An antibody Fv against an acyl carrier protein

The binder covers a largely helical face of the acyl carrier protein from Phenylobacterium aquaticum, where hydrophobic side chains lie between a polar patch and an acidic edge. Structures and outcomes alike come from computation, and no affinity has been measured.

Target: MIERIRKLVAEFAGTNVDVGKLGDDGDLYRAGMTSHASVQLMLGLEEAFDIEFPEDLLTPDTFSSISAIAKALDGLGVGVAS

Starting binder: VH: DVQLQESGPSLVKPSQTLSLTCSVTGDSGRFNIWSWIRKFPGNRLEYMGYVFFDGDIFYNPSLKSRISITRDTSKNQYYLDLNSVTTEDTATYYCANLLSPYWGQGTLVTVSA VL: DIVLTQSPATLSVTPGNSVSLSCRASQSVGRLFHWYQQKSHESPRLLIKYASRLGSGIPSRFRGRGRGTRFRLSINSVETEDFGMYFCQQLNLDYTTFGGGTKLEIK

Folding the sequences together gives this model.
């Protein structure tokens, strides 16, 4: 899951974000992700994982780092096999 | 849960400024994008600009010299000003949330002498 | 810019028959692509999101498919409430664009 999220961040978070130098907890907004790019990233995540973020998860903090995104996806049951 | 309503004049003279208001109810103001979209005669749709949750605004480049989008968060209202209008700006104007795609009813604005 | 070309411009169908509408993108949009319906005197309504995901409350007779540059909307057994305009949209927020529309009308 983390690697897949990292690829999507590299694709959508904007040209100013160097994902290769960013730890999983690194703040994407401080790294250069704009509000515009964060929405594009959210759309890419919904498409890639075939999900719809509930309204309570649609906050800037949800998309602030790779680990924050992973936590939100885990809470939605994405990537859980039983 | 979210409702949008456009308001403003239905008739504007050429060279004047077209001014519209979008009133939103049910919006938490968290991660929303509010946009202005217009539909020309002949059914062509054009996005005009977005207002992001942090107040950032993006304009369609073809309109950038004439358009202004502003907001009043205390009234939960978003405003469109389009300067120096011509008859080619005659369209139905919508406000919309593109993420949970709620659209207003639309308001027809005719630009005519 | 990404141009969306819808075809046909008008599609006449007898209720009960099935139809398919096309939208072609000038560049790949992956699956960041929506279909909307707009009936007379109404606002556009989301039918299909991300090329194939049914919108909330949309009947299962609607089906979207496609990826990249070629997309189709199918309506199985058209009902009288289905007549109206259909628009495609691609979701690159720098350049979000709409197709020119397909009018679905009674034959």
């Amino acid at each position: 899951m983390i690697e897949r999220i990292r690829k999507l961040v590299a694709e959508f978070a904007g040209t100013n974000v160097d994902v290769g130098k960013l730890g999983d907890d690194g703040d994407l907004y401080r790294a250069g992700m704009t509000s515009h790019a964060s929405v594009q990233l959210m759309l890419g995540l919904e498409e890639a994982f075939d999900i719809e973020f509930p309204e309570d998860l649609l906050t800037p903090d949800t998309f602030s780092s790779i680990s924050a995104i992973a936590k939100a996806l885990d809470g939605l049951g994405v990537g859980v096999a039983s | 849960d979210v409702q949008l309503q456009e308001s403003g004049p239905s008739l504007v003279k050429p060279s004047q400024t077209l001014s519209l208001t979008c009133s939103v109810t049910g919006d938490s103001g968290r991660f929303n994008i509010w946009s202005w979209i217009r539909k020309f005669p002949g059914n062509r749709l054009e996005y005009m600009g977005y207002v992001f949750f942090d107040g950032d605004i993006f304009y369609n480049p073809s309109l950038k010299s004439r358009i202004s989008i502003t907001r009043d968060t205390s009234k939960n209202q978003y405003y469109l000003d389009l300067n120096s209008v011509t008859t080619e700006d005659t369209a139905t104007y919508y406000c919309a949330n593109l993420l949970s795609p709620y659209w207003g009813q639309g308001t027809l604005v005719t630009v005519s002498a | 810019d990404i141009v969306l070309t819808q075809s046909p411009a008008t599609l006449s169908v007898t209720p009960g028959n099935s139809v398919s509408l096309s939208c072609r993108a000038s560049q790949s949009v992956g699956r960041l692509f929506h279909w909307y319906q707009q009936k007379s005197h109404e606002s556009p309504r989301l039918l299909i999101k991300y090329a194939s995901r049914l919108g909330s409350g949309i009947p299962s007779r609607f089906r979207g498919r496609g990826r990249g540059t070629r997309f189709r909307l199918s309506i199985n057994s058209v009902e009288t409430e289905d007549f109206g305009m259909y628009f495609c949209q691609q979701l690159n927020l720098d350049y979000t664009t709409f197709g020119g529309g397909t009018k679905l009308e009674i034959k």

H: and L: mark the binder's heavy and light chains, each numbered sequentially, and unprefixed residues belong to the target. Each round is compared with the parent sequence, the best design so far.

1. Changing H:phenylalanine 53 to asparagine, H:phenylalanine 58 to tryptophan and L:arginine 53 to proline is predicted to lower affinity. In the parent, H:Phe53 rests on Ser35 and Pro60, H:Phe58 rests on His36, and L:Arg53 forms salt bridges with Asp50 and Glu52. Proline cannot supply that charge, but the variant's placement is too uncertain to read new contacts.

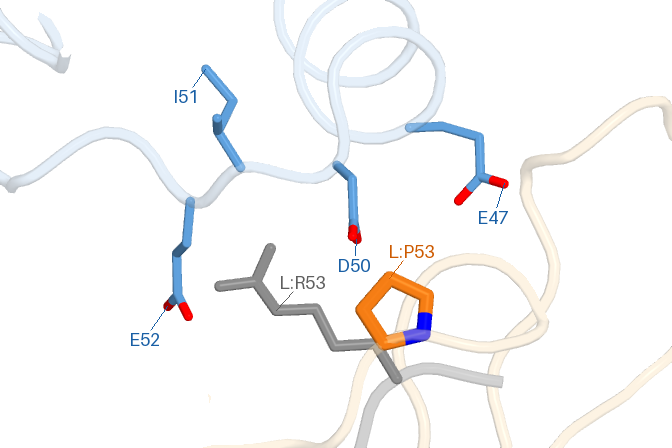
L:arginine 53 to proline near Glu47, Asp50, Ile51 and Glu52, with the old side chain gray, the new one orange and target residues blue. Here and below, any dashes link polar atoms that lie close in one sampled model; the text goes by what most predictions agree on, which may be fewer bonds.

2. With H:serine 28 to arginine, H:phenylalanine 52 to arginine and L:tyrosine 50 to glycine, predicted binding deteriorates. H:Arg52 trades His36 and Val39 for Tyr29 and the Met33 backbone, while H:Arg28 finds no steady partner. Glycine gives up the tyrosine's packing on Leu43, Glu46 and Glu47 and its hydrogen bond to Glu46. The binder shifts, and H:Phe31 leaves Val39 and Met42.

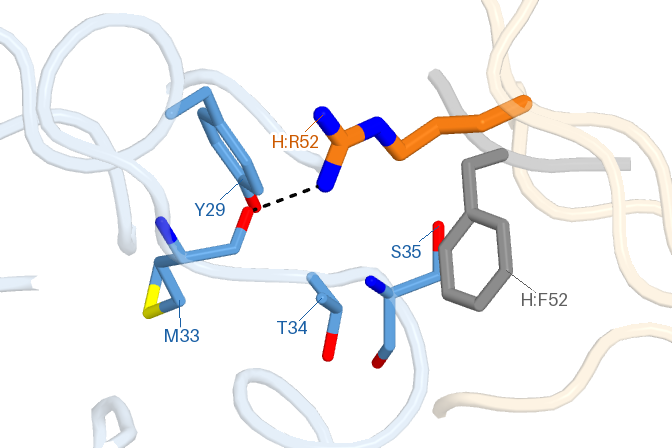
H:phenylalanine 52 to arginine near Tyr29, Met33 and Ser35, with the old binder laid onto the new pose.

3. Given L:arginine 53 to glutamine and L:aspartate 94 to glycine, the binder is expected to bind less readily. Neutral glutamine hydrogen-bonds to Asp50 but cannot form the salt bridges, and glycine drops the hydrogen bond to His36. Neighboring L:Leu93 also loses contacts with Gln40 and Leu43, so either change could be responsible.

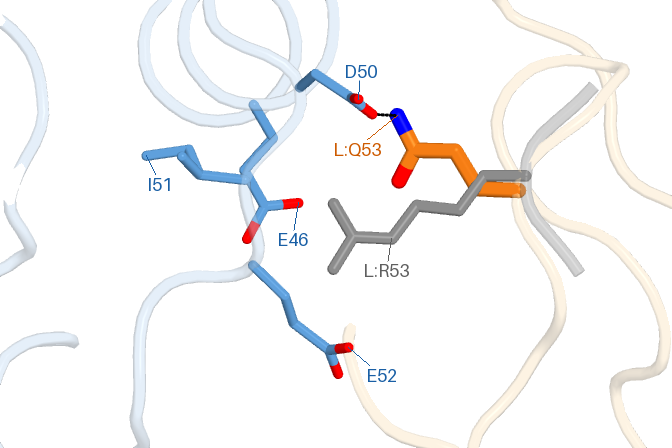
L:arginine 53 to glutamine near Glu46, Asp50, Ile51 and Glu52.

4. Once H:phenylalanine 58 to leucine is in the sequence, predicted affinity is higher, and the change is carried forward. The ring lay against His36, which leucine only grazes, and L:Arg53 gains packing on Glu52. These contacts do not really explain the gain, though the ring appears dispensable.

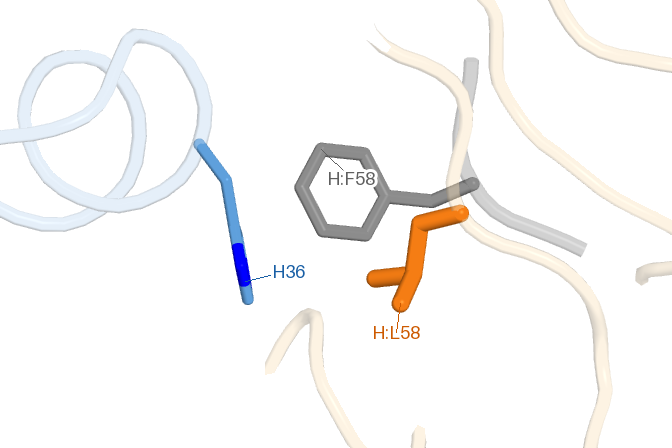
H:phenylalanine 58 to leucine beside His36.

5. Together, H:phenylalanine 52 to leucine, H:leucine 99 to tyrosine and L:arginine 53 to asparagine hurt predicted binding badly. H:Leu52 keeps Ser35 and His36 but loses Val39. H:Tyr99 keeps Met42 and Leu43 but exchanges Val39 for Leu58. L:Asn53, short and neutral, scarcely reaches Asp50. Thinner cover over Val39 and the lost salt bridge may both contribute.

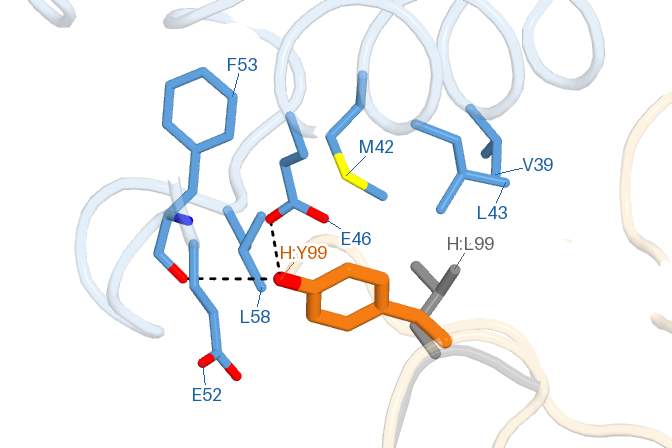
H:leucine 99 to tyrosine near Val39, Met42, Leu43 and Leu58.

6. The modeled complex suggests that H:arginine 30 to serine, H:phenylalanine 53 to histidine and L:leucine 91 to isoleucine loosen binding. H:30 only skims Leu58, Thr59 and Pro60 either way. The smaller, more polar histidine loses the phenylalanine's firm packing on Ser35, Val39 and Pro60. L:Ile91 loses the backbone hydrogen bond to Gln40 and most contact with Leu43.

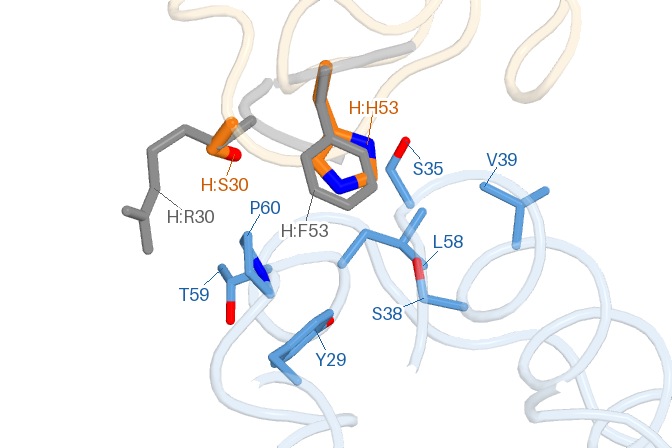
H:phenylalanine 53 to histidine and H:arginine 30 to serine near Ser35, Val39, Leu58 and Pro60.

7. The pair H:arginine 30 to serine and H:leucine 99 to valine is predicted to enhance affinity, and both enter the parent sequence. H:Ser30 again makes only glancing contact, and valine retains Met42 while releasing Val39 and Leu43. L:Arg53 trades its hydrogen bond to the Asp50 backbone for ones to the Glu46 and Ile51 backbones. Smaller side chains may let the binder settle differently, but neither change is isolated.

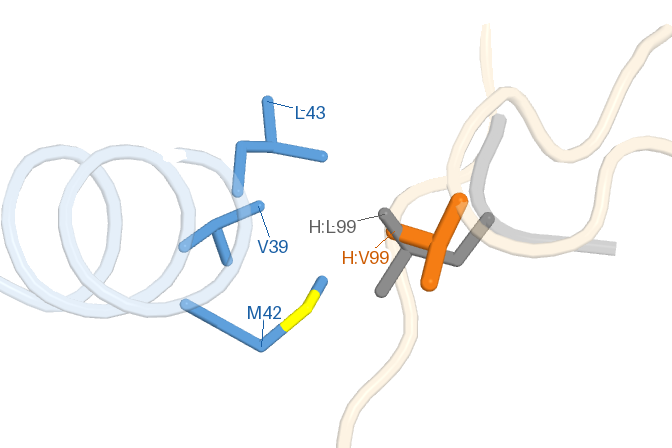
H:leucine 99 to valine near Val39, Met42 and Leu43.

8. With H:phenylalanine 31 to leucine, H:phenylalanine 53 to tryptophan and L:serine 52 to histidine, computed binding improves, and all three are kept. H:Leu31 preserves the ring's contacts except Ser38. H:Trp53 trades Val39 for Tyr29 and hydrogen-bonds to Ser38 and the Ser35 backbone, while H:Ser30 gains a backbone hydrogen bond to Leu58. L:His52 merely brushes Asp50. Tryptophan's broad ring and polar NH plausibly suit this mixed surface, though the credit belongs to the set.

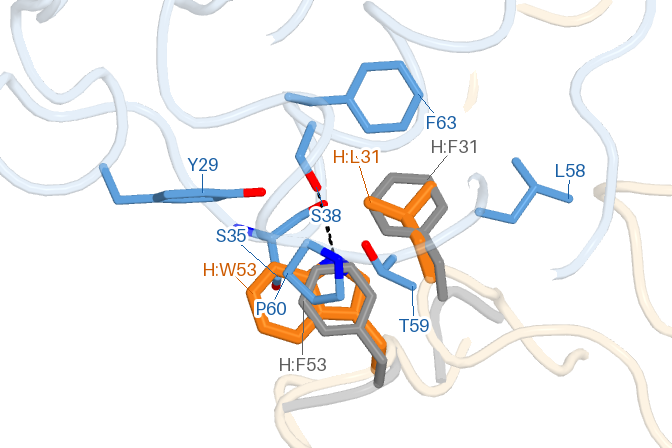
H:phenylalanine 31 to leucine and H:phenylalanine 53 to tryptophan near Tyr29, Ser35, Ser38, Leu58 and Pro60.

9. Given L:leucine 32 to phenylalanine and L:leucine 91 to valine, the binder is expected to bind less readily. The ring adds Gly44 to leucine's contacts with Phe12, Leu43 and Glu47. L:Val91 loses the backbone hydrogen bond to Gln40, as isoleucine did, so branching near the backbone may be awkward here.

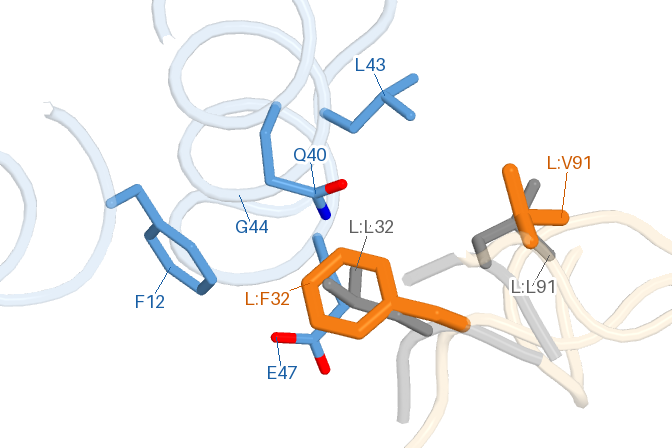
L:leucine 32 to phenylalanine and L:leucine 91 to valine near Phe12, Gln40, Leu43, Gly44 and Glu47.

10. Once H:glycine 29 to valine is introduced, predicted affinity is far lower. Glycine only grazed Glu55 and Leu58, and valine makes no steady contact. However, the backbone hydrogen bond from H:Ser30 to Leu58 disappears, one from H:Asn32 appears, and H:Leu31 leaves Val39 and Met42. Glycine probably permits a loop conformation that valine cannot adopt.

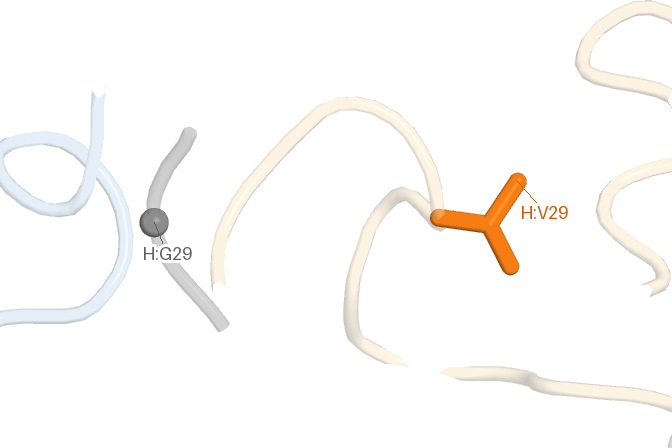
H:glycine 29 to valine, with the old binder laid onto the new pose and no target residue close enough to draw.

11. The changes H:serine 30 to asparagine and H:phenylalanine 52 to threonine hurt predicted binding. Asparagine preserves the backbone hydrogen bond to Leu58. Threonine hydrogen-bonds to Ser35 but no longer covers His36, and H:Trp53 loses its Tyr29 packing and Ser38 hydrogen bond. The phenylalanine may therefore help support its neighbor.

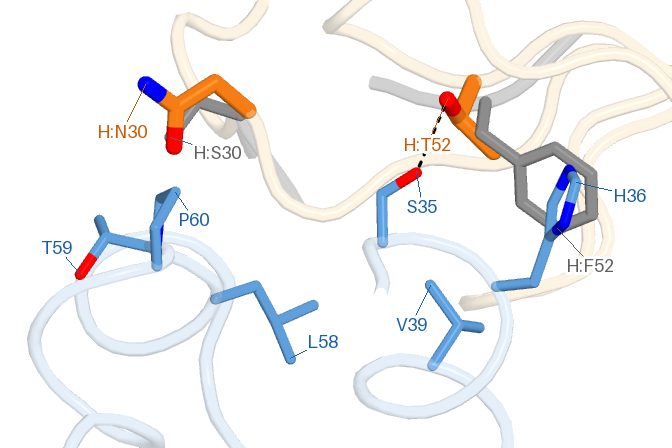
H:phenylalanine 52 to threonine and H:serine 30 to asparagine near Ser35, His36 and Leu58.

12. The model suggests that H:serine 30 to isoleucine, H:isoleucine 33 to leucine and L:tyrosine 50 to alanine loosen binding greatly. H:Ile30 packs against Leu58 but loses the backbone hydrogen bond, while H:Leu33 sits more firmly on Val39. Alanine, like glycine earlier, forfeits the tyrosine's hold on Leu43, Glu46 and Glu47. The added hydrophobic contact apparently does not compensate.

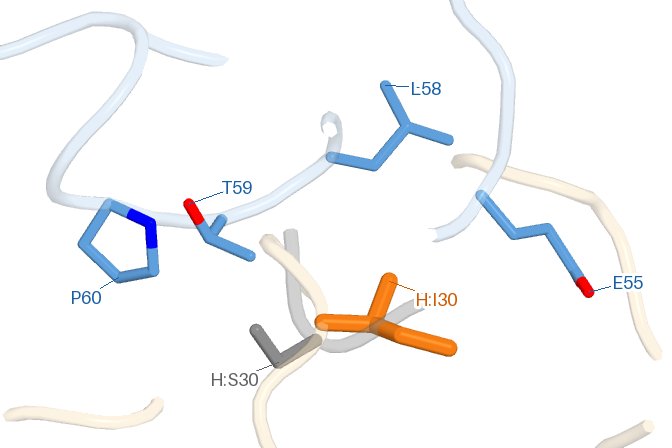
H:serine 30 to isoleucine near Glu55, Leu58, Thr59 and Pro60.

13. Changing L:arginine 53 to glutamine and L:leucine 93 to isoleucine is predicted to lower affinity. Isoleucine reproduces leucine's packing on Val39, Gln40 and Leu43 and its backbone hydrogen bond to Gln40. Glutamine offers only a hydrogen bond to Asp50, where arginine formed a salt bridge and engaged the Glu46, Glu47 and Ile51 backbones. That loss seems the likelier cause.

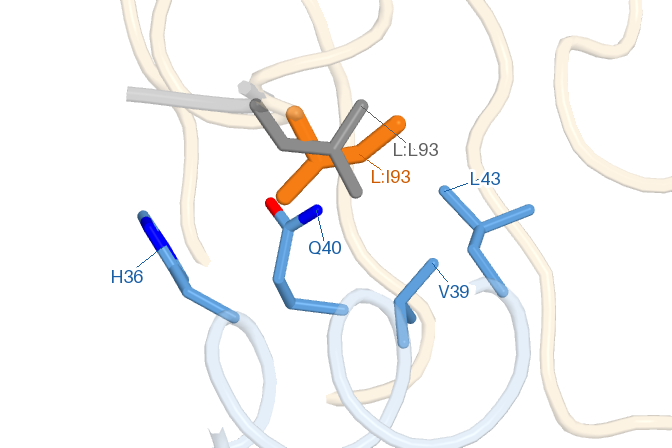
L:leucine 93 to isoleucine near His36, Val39, Gln40 and Leu43.

14. With H:serine 30 to phenylalanine, L:leucine 91 to asparagine and L:asparagine 92 to leucine, computed binding deteriorates sharply. H:Phe30 keeps the backbone hydrogen bond and adds packing on Leu58 and Thr59, but H:Leu31 leaves Val39 and Met42, and H:Trp53 loses its bond to Ser38. The backbone hydrogen bond to Gln40 passes from L:91 to L:92. Both loops appear disturbed.

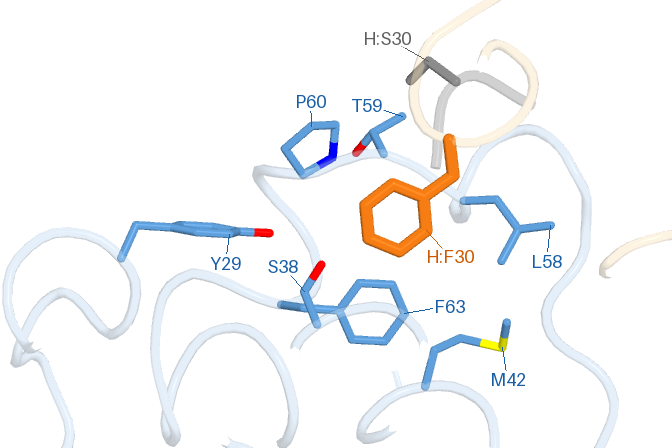
H:serine 30 to phenylalanine near Met42, Leu58, Thr59 and Pro60.

15. Given L:leucine 32 to phenylalanine alone, the binder is expected to bind less readily. The ring again keeps Phe12, Leu43 and Glu47 and adds Gly44. The contacts do not explain the loss, though a rigid ring may fit this helix less comfortably. This change could thus account for round 9 without the valine.

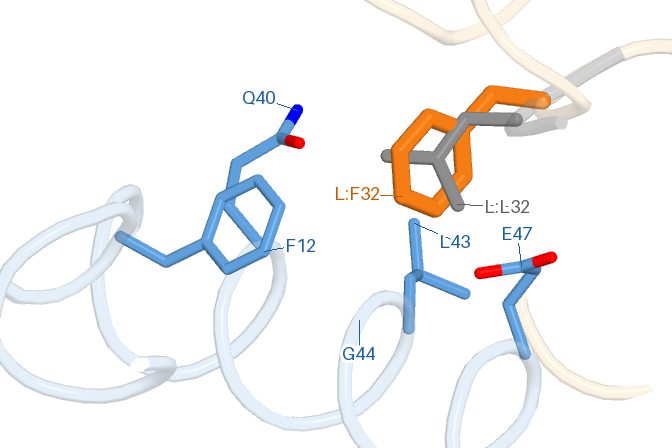
L:leucine 32 to phenylalanine near Phe12, Leu43, Gly44 and Glu47.

The best design is the parent sequence from round 8, carrying H:Ser30, H:Leu31, H:Trp53, H:Leu58, H:Val99 and L:His52. It is predicted to bind far better than the starting design, with a confidently modeled interface.

Final binder: VH: DVQLQESGPSLVKPSQTLSLTCSVTGDSGSLNIWSWIRKFPGNRLEYMGYVFWDGDILYNPSLKSRISITRDTSKNQYYLDLNSVTTEDTATYYCANLVSPYWGQGTLVTVSA VL: DIVLTQSPATLSVTPGNSVSLSCRASQSVGRLFHWYQQKSHESPRLLIKYAHRLGSGIPSRFRGRGRGTRFRLSINSVETEDFGMYFCQQLNLDYTTFGGGTKLEIK

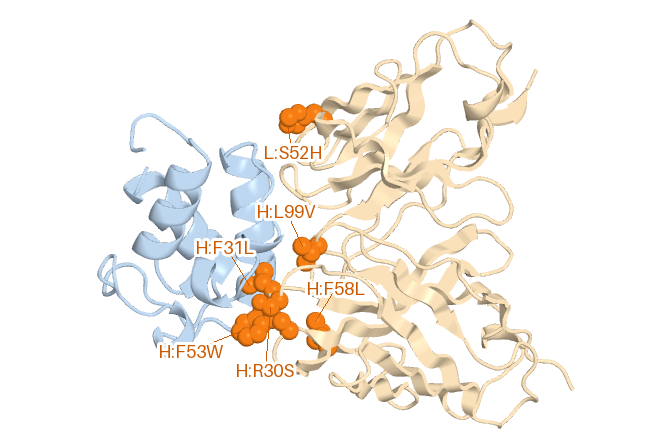
The final complex, with the target pale blue, the binder pale orange and side chains that differ from the start as orange spheres.

On the hydrophobic center, the predictions favor moderately sized aliphatic side chains: H:Leu31 against Val39, Met42, Leu58, Pro60 and Phe63, H:Val99 on Met42, and L:Leu32 and L:Leu93 around Leu43. Glycine at H:29 appears to position the loop so that H:30 and H:31 can pair with the Leu58 backbone. Leucine at L:91 maintains a backbone hydrogen bond to Gln40.

Around Ser35, the favored design places aromatic rings at H:52 and H:53, with tryptophan adding hydrogen bonds, and H:Asp54 bonds to the serine. The acidic edge from Glu46 to Glu52 is met by L:Tyr50 and the positive charges of L:Lys49 and L:Arg53.

The predictions argue most directly against valine at H:29 and phenylalanine at L:32. They also disfavor neutralizing L:Arg53, truncating L:Tyr50, replacing H:Phe52 or L:Leu91, and putting large hydrophobic residues at H:30, although those changes were only tried in combination. Extra contact alone is a poor guide here, and it seems more useful to keep the loops seated on Val39, Met42 and Leu43.